The starting design is a 63-residue, four-helix minibinder modelled against the UDP-N-acetylglucosamine transferase subunit ALG13.

Target sequence: MPANERAVFVTVGTTKFETLVERVDSLELLRALKDKGYTKLVIQKGNGSYCPSVIVPKGQTKGTTEGVDVEYFDYSPSLAAYITSAALVISHAGSGSIFETLTAGVPLIVVPNPLLMDNHQVELGEQLAAMGHLVSAAPEQLLAAVRSFDPARLKPYVKGSAAGMAAAIDKQLGFTP

Starting design: MSEEELRDELISEFLYLIFNPKYLRRRYEEPGGFSKEKIKKAYEQVAKELGSSELEELVEKFF

Binder helix 1 lays Ile11, Phe14, Leu15, Leu17 and Phe19 across a largely hydrophobic surface that includes target Phe99, Leu124, Met131 and Met165. Helices 2 and 3 meet the target helix carrying Ile169, Asp170 and Leu173, while helix 4 rests against target His120, Glu123 and Gln127. All structures and binding effects here are computed predictions that only experiments could confirm.

## Design 1: E9Q/S12I/Y16E

E9Q/S12I/Y16E scores far above the starting design. In helix 1, Ser12 touches only target Tyr157, whereas the larger, hydrophobic Ile12 also reaches Met131 and His133. Glu16 keeps the tyrosine's contact with target Phe99 and adds hydrogen bonds to Tyr157 and the Gly160 backbone. Gln9 bonds to the backbone of target Val158, which Glu9 only grazes.

Nearby, binder Asp8 gains a salt bridge to target Lys155, and binder Glu13 bonds to the backbone of target Ser161. Loops often leave backbone groups free for such pairing, which plausibly explains the gain, though no one substitution can be credited. All three are carried forward.

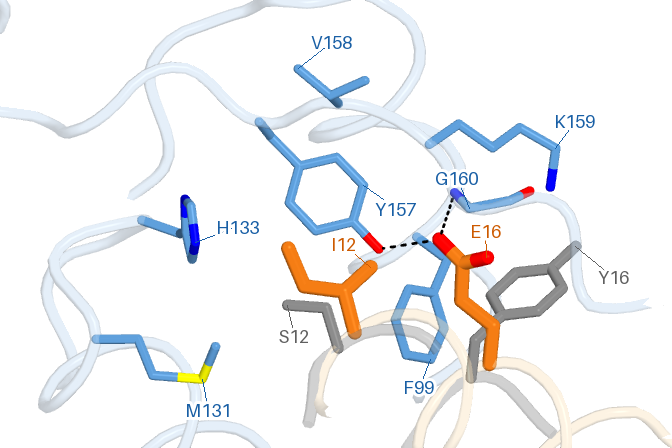
Y16E and S12I, with old side chains in gray, new ones in orange, and target residues including Phe99, Met131, His133 and Tyr157 in blue. Each close-up shows one of several predicted models, with close polar atoms joined by dashes; the text goes by what most predictions agree on, which may be fewer bonds.

## Design 2: F14L/K38L/F62H

F14L/K38L/F62H scores far below the best design so far, and its placement on the target is uncertain. Beforehand, Phe14 rests on target Met165, Phe62 covers target Glu123 and Leu124, and Lys38 hardly reaches target Leu173. Losing two large hydrophobic rings is a likely cost.

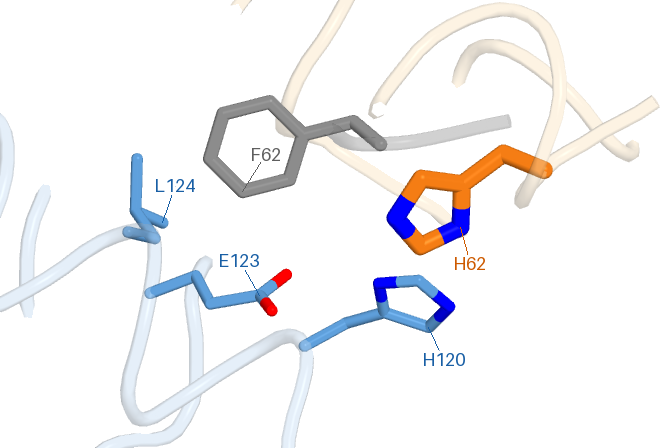
F62H overlaid on the earlier pose, beside target His120, Glu123 and Leu124.

## Design 3: E54V/L58I

With E54V/L58I in helix 4, the design scores far below the best so far. Position 54 has no lasting target contact either way, and Ile58 meets target Gln127 as leucine does, so the contacts do not explain the drop. Valine is a poorer helix former than glutamate and may unsettle the binder itself.

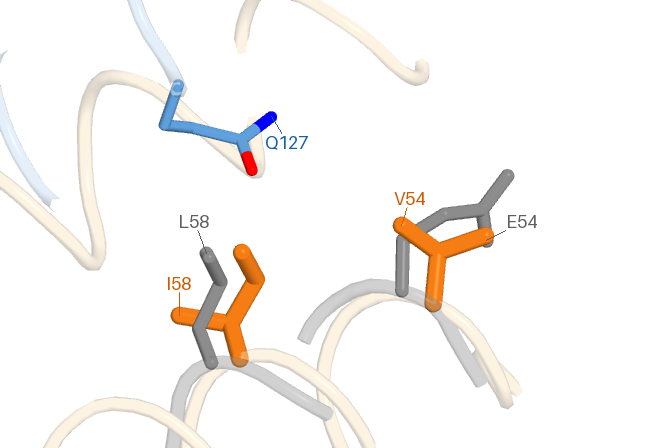
L58I and E54V, shown with target Gln127.

## Design 4: E16Y/K36E/Q45K

E16Y/K36E/Q45K scores below the best design so far. The restored Tyr16 lies against target Phe99 and Lys159 but lacks glutamate's hydrogen bonds to Tyr157 and Gly160. In helix 3, position 36 stays off the interface and Lys45 keeps the contact with target Gln172, leaving the lost bonds as the likeliest cause.

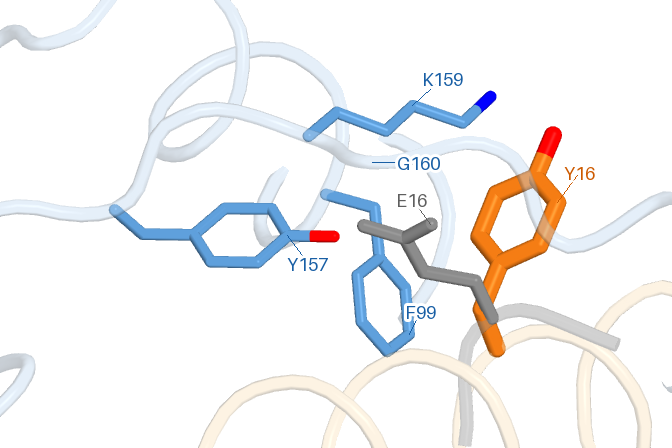
E16Y among target Phe99, Tyr157, Lys159 and Gly160.

## Design 5: F14V/L17Y/R27W

The combination F14V/L17Y/R27W scores far below the best design so far. The short Val14 scarcely reaches target Met165, and Tyr17 meets target Ile169 instead of leucine's partners Ala162, Met165 and Ala166. In helix 2, Trp27 cannot replace arginine's salt bridge to target Asp170. Both packing and charge pairing appear to suffer.

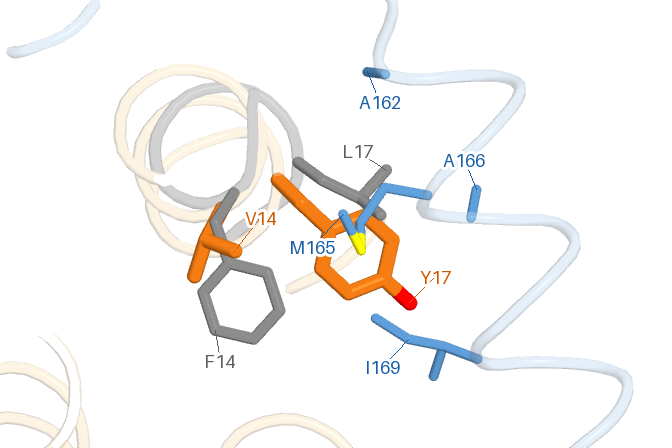
L17Y and F14V near target Ala162, Met165, Ala166 and Ile169.

## Design 6: F14V/Y23H/L58F

F14V/Y23H/L58F scores far below the best design so far, with no reliable model of the complex. The substitutions shrink the side chain on target Met165, enlarge the one on target Gln127, and remove the Tyr23 hydroxyl, a likely partner for target Asp170. Any of these could contribute.

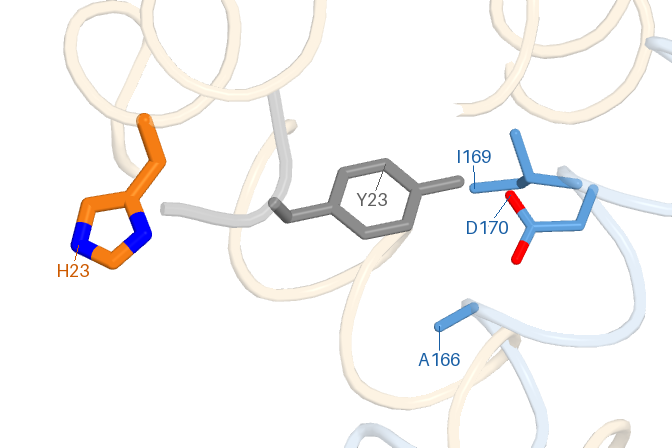
Y23H overlaid on the earlier pose, near target Ala166, Ile169 and Asp170.

## Design 7: I12L/Y23E

The I12L/Y23E design scores far below the best so far. Leu12 keeps isoleucine's partners, target Met131, His133 and Tyr157. Glu23, however, loses tyrosine's packing against target Ala166 and its hydrogen bond to Asp170. Putting a negative charge near that aspartate seems the larger problem.

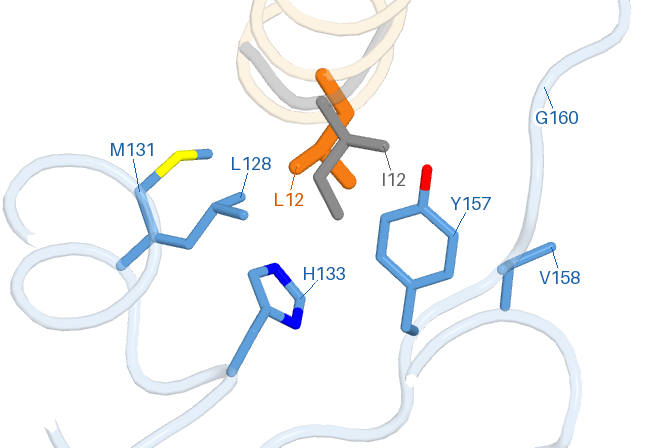
I12L with target residues including Met131, His133 and Tyr157.

## Design 8: L10I/L15Y

L10I/L15Y scores below the best design so far. Position 10 remains at the fringe of target Met165. Tyr15 keeps target Leu124 but trades the hydrophobic Leu128 for the polar Gln127. The bulkier ring may shift the binder, since Tyr23 in helix 2 also loses its bond to target Asp170.

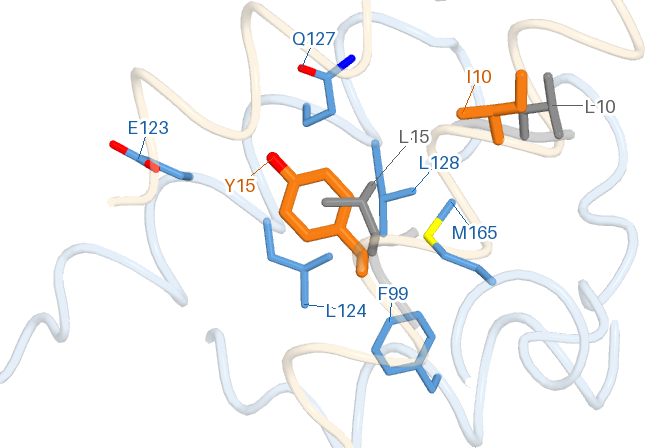
L15Y and L10I with target residues including Leu124, Gln127, Leu128 and Met165.

## Design 9: E13P/R27S/F62Q

Together, E13P/R27S/F62Q score far below the best design so far. Pro13 loses the hydrogen bond to the target's Ser161 backbone and may distort helix 1. Ser27 gives up the salt bridge to target Asp170. Gln62 bonds to target His120 and Glu123 but abandons phenylalanine's contact with Leu124, so new hydrogen bonds do not guarantee a gain.

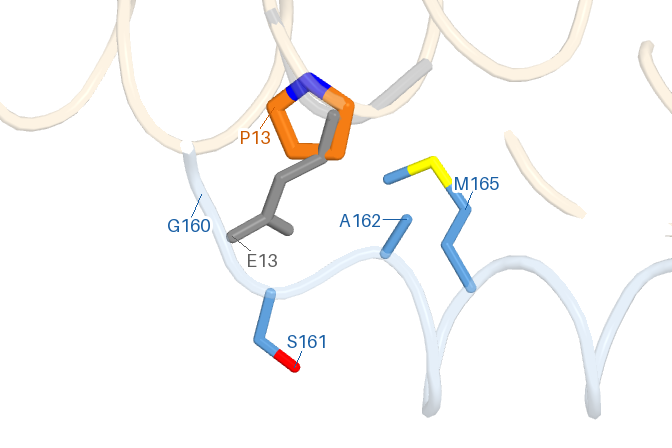
E13P beside target Gly160, Ser161, Ala162 and Met165.

## Design 10: L17M/L58D

L17M/L58D scores far below the best design so far and cannot be placed with confidence. Leu17 ordinarily sits against target Ala162, Met165 and Ala166, and Leu58 against target Gln127. A more flexible methionine and a short, charged aspartate may fill these places poorly.

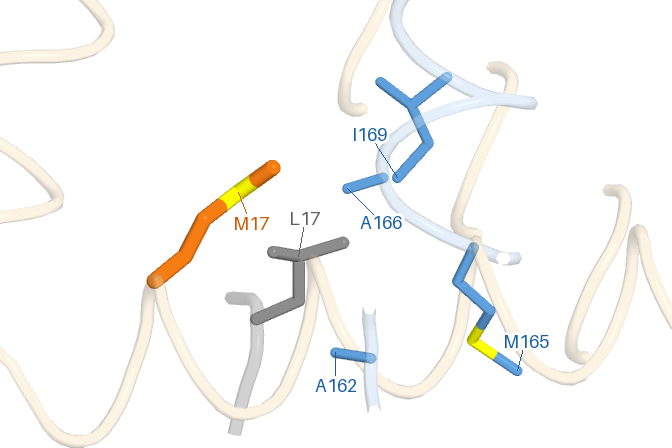
L17M overlaid on the earlier pose, with target Ala162, Met165, Ala166 and Ile169.

## Design 11: I12Y/K61E

With I12Y/K61E, the design scores far below the best so far, and no dependable arrangement emerges. Tyrosine may be too large for Ile12's niche among target Met131, His133 and Tyr157. Binder Lys61 lies against target Glu123 and bonds to Gln127, so reversing its charge could add repulsion.

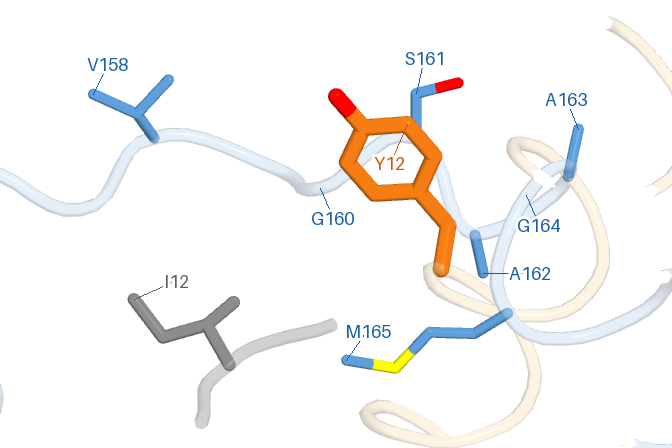
I12Y overlaid on the earlier pose, with target residues including Val158, Gly160 and Met165.

## Design 12: L15I/E16W/K38V

L15I/E16W/K38V scores far below the best design so far. Ile15, branched closer to the backbone than leucine, touches target Gln127 in place of Leu124 and Leu128. Trp16 contacts target Phe99 and Ala162 but makes neither of glutamate's hydrogen bonds. Position 38 remains marginal, which points toward the helix 1 changes.

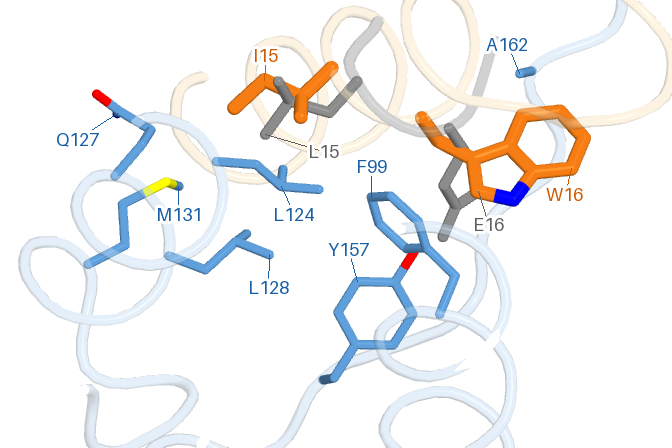
E16W and L15I with target residues including Phe99, Leu124, Gln127 and Tyr157.

## Design 13: I11M/E16G/F34L

The set I11M/E16G/F34L scores below the best design so far. Met11 still meets target Met131, and Leu34, in a binder loop, still meets target Leu173 and Phe175. Gly16 loses the bonds to target Tyr157 and Gly160 and most of the Phe99 contact, making it the main suspect.

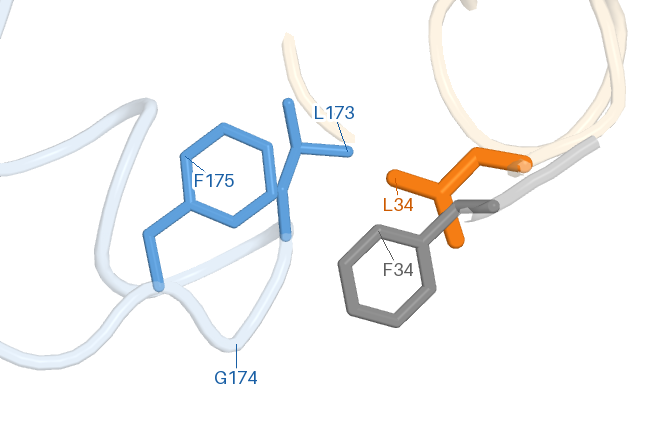
F34L beside target Leu173, Gly174 and Phe175.

## Design 14: E16Y/L17Y

E16Y/L17Y scores far below the best design so far. Tyr16 retains target Phe99 without glutamate's hydrogen bonds, while Tyr17 keeps target Met165 and Ala166 but exchanges Ala162 for Ile169. Binder Glu13 also loses its bond to target Ser161, suggesting that the adjacent rings disturb how helix 1 meets the loop.

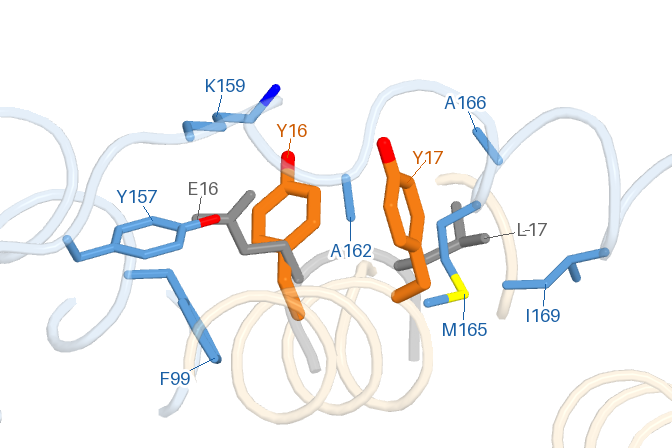
L17Y and E16Y with target residues including Phe99, Tyr157, Met165 and Ile169.

## Design 15: D8E/E13A/F62H

The D8E/E13A/F62H design scores far below the best so far. Glu8 preserves the salt bridge to target Lys155, swapping contact with Met131 for a bond to His133. Ala13 loses the bond to target Ser161, and His62 bonds to target Glu123 but leaves Leu124. The new polar contacts apparently do not repay these losses.

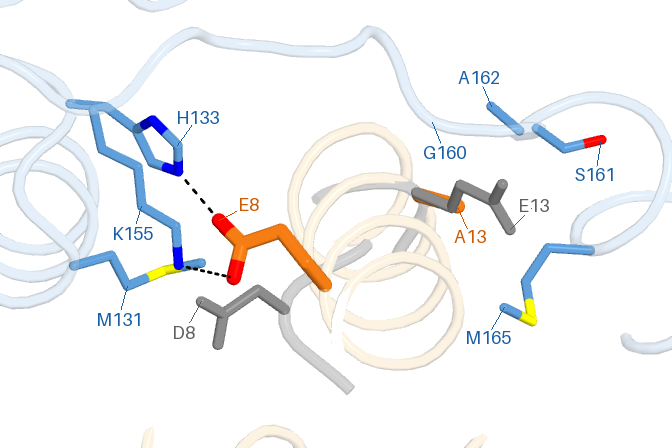
E13A and D8E with target residues including His133, Lys155 and Ser161.

## Design 16: Y23I/F34L

Y23I/F34L scores below the best design so far. Leu34 maintains the contacts with target Leu173 and Phe175. Ile23 only brushes target Ala166 and has no hydroxyl to offer Asp170, which also loses its salt bridge with binder Arg27. Losing both links to that aspartate probably matters most.

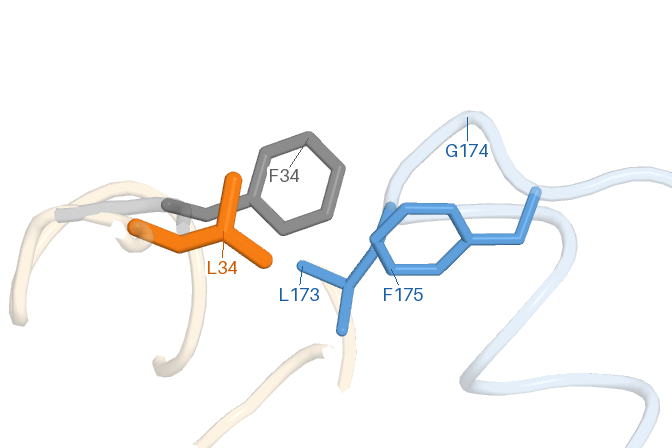
F34L with target Leu173, Gly174 and Phe175.

## Design 17: D8V/L10F

D8V/L10F scores far below the best design so far. Phe10 reaches target Met165 more fully than leucine does, but Val8 forfeits the salt bridge to target Lys155 and most of the Met131 contact. The lost charge pair, or crowding by the new ring, may outweigh the added packing.

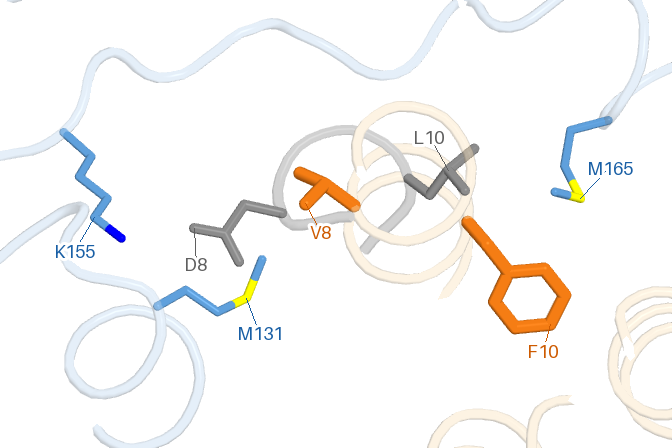
D8V and L10F near target Met131, Lys155 and Met165.

## Design 18: L24I/L58I

L24I/L58I scores above the best design so far, and both substitutions are kept. Position 24 in helix 2 has no persistent target contact before or after, and Ile58 stays on target Gln127. Binder Lys38 now settles against target Leu173, but the contacts explain little of the gain. Since design 3 shares L58I, its drop probably owes more to E54V.

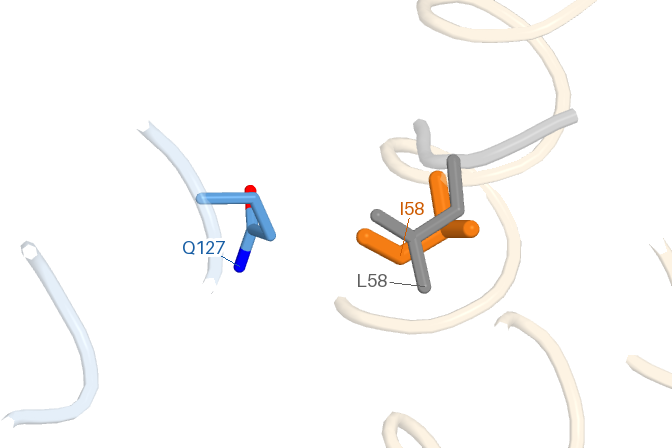
L58I beside target Gln127.

## What this target wants from a binder

The best design overall is design 18, which carries E9Q/S12I/Y16E/L24I/L58I, scores far above the start and has a confidently predicted interface.

Final design: MSEEELRDQLIIEFLELIFNPKYIRRRYEEPGGFSKEKIKKAYEQVAKELGSSELEEIVEKFF

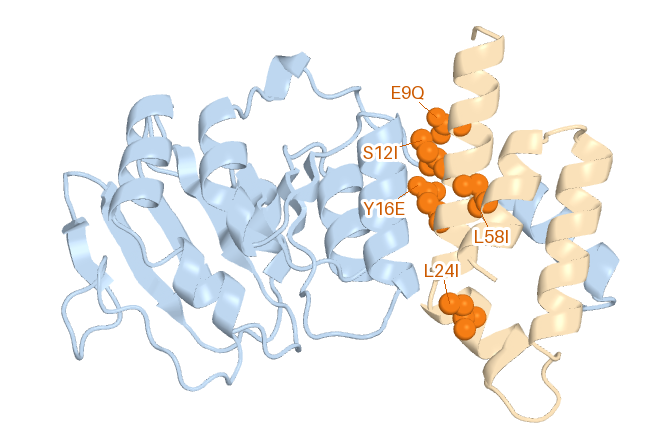
The final complex, with the target in pale blue, the binder in pale orange and side chains that differ from the start as orange spheres.

The predictions favor a hydrophobic center with closely matched shapes: Ile12 against target Met131, His133 and Tyr157, Phe14 and Leu17 on target Met165, Leu15 on target Leu124 and Leu128, and Phe62 on target Leu124. Binder Phe19 on target Phe99, and binder Tyr43 and Val46 on target Ile169, extend this surface, though they are never varied.

Around that center, they favor specific polar partners. Binder Gln9, Glu13 and Glu16 hydrogen-bond to the target loop from Tyr157 to Ser161, binder Asp8 pairs with target Lys155, and binder Tyr23 and Arg27 engage target Asp170.

Because the substitutions come in groups, each preference is an inference. With that caution, the predictions disfavor smaller side chains at binder position 14, tyrosine at 12, 15 or 17, aromatics or glycine at 16, polar replacements at 62, and changes that remove the partners of target Lys155 or Asp170.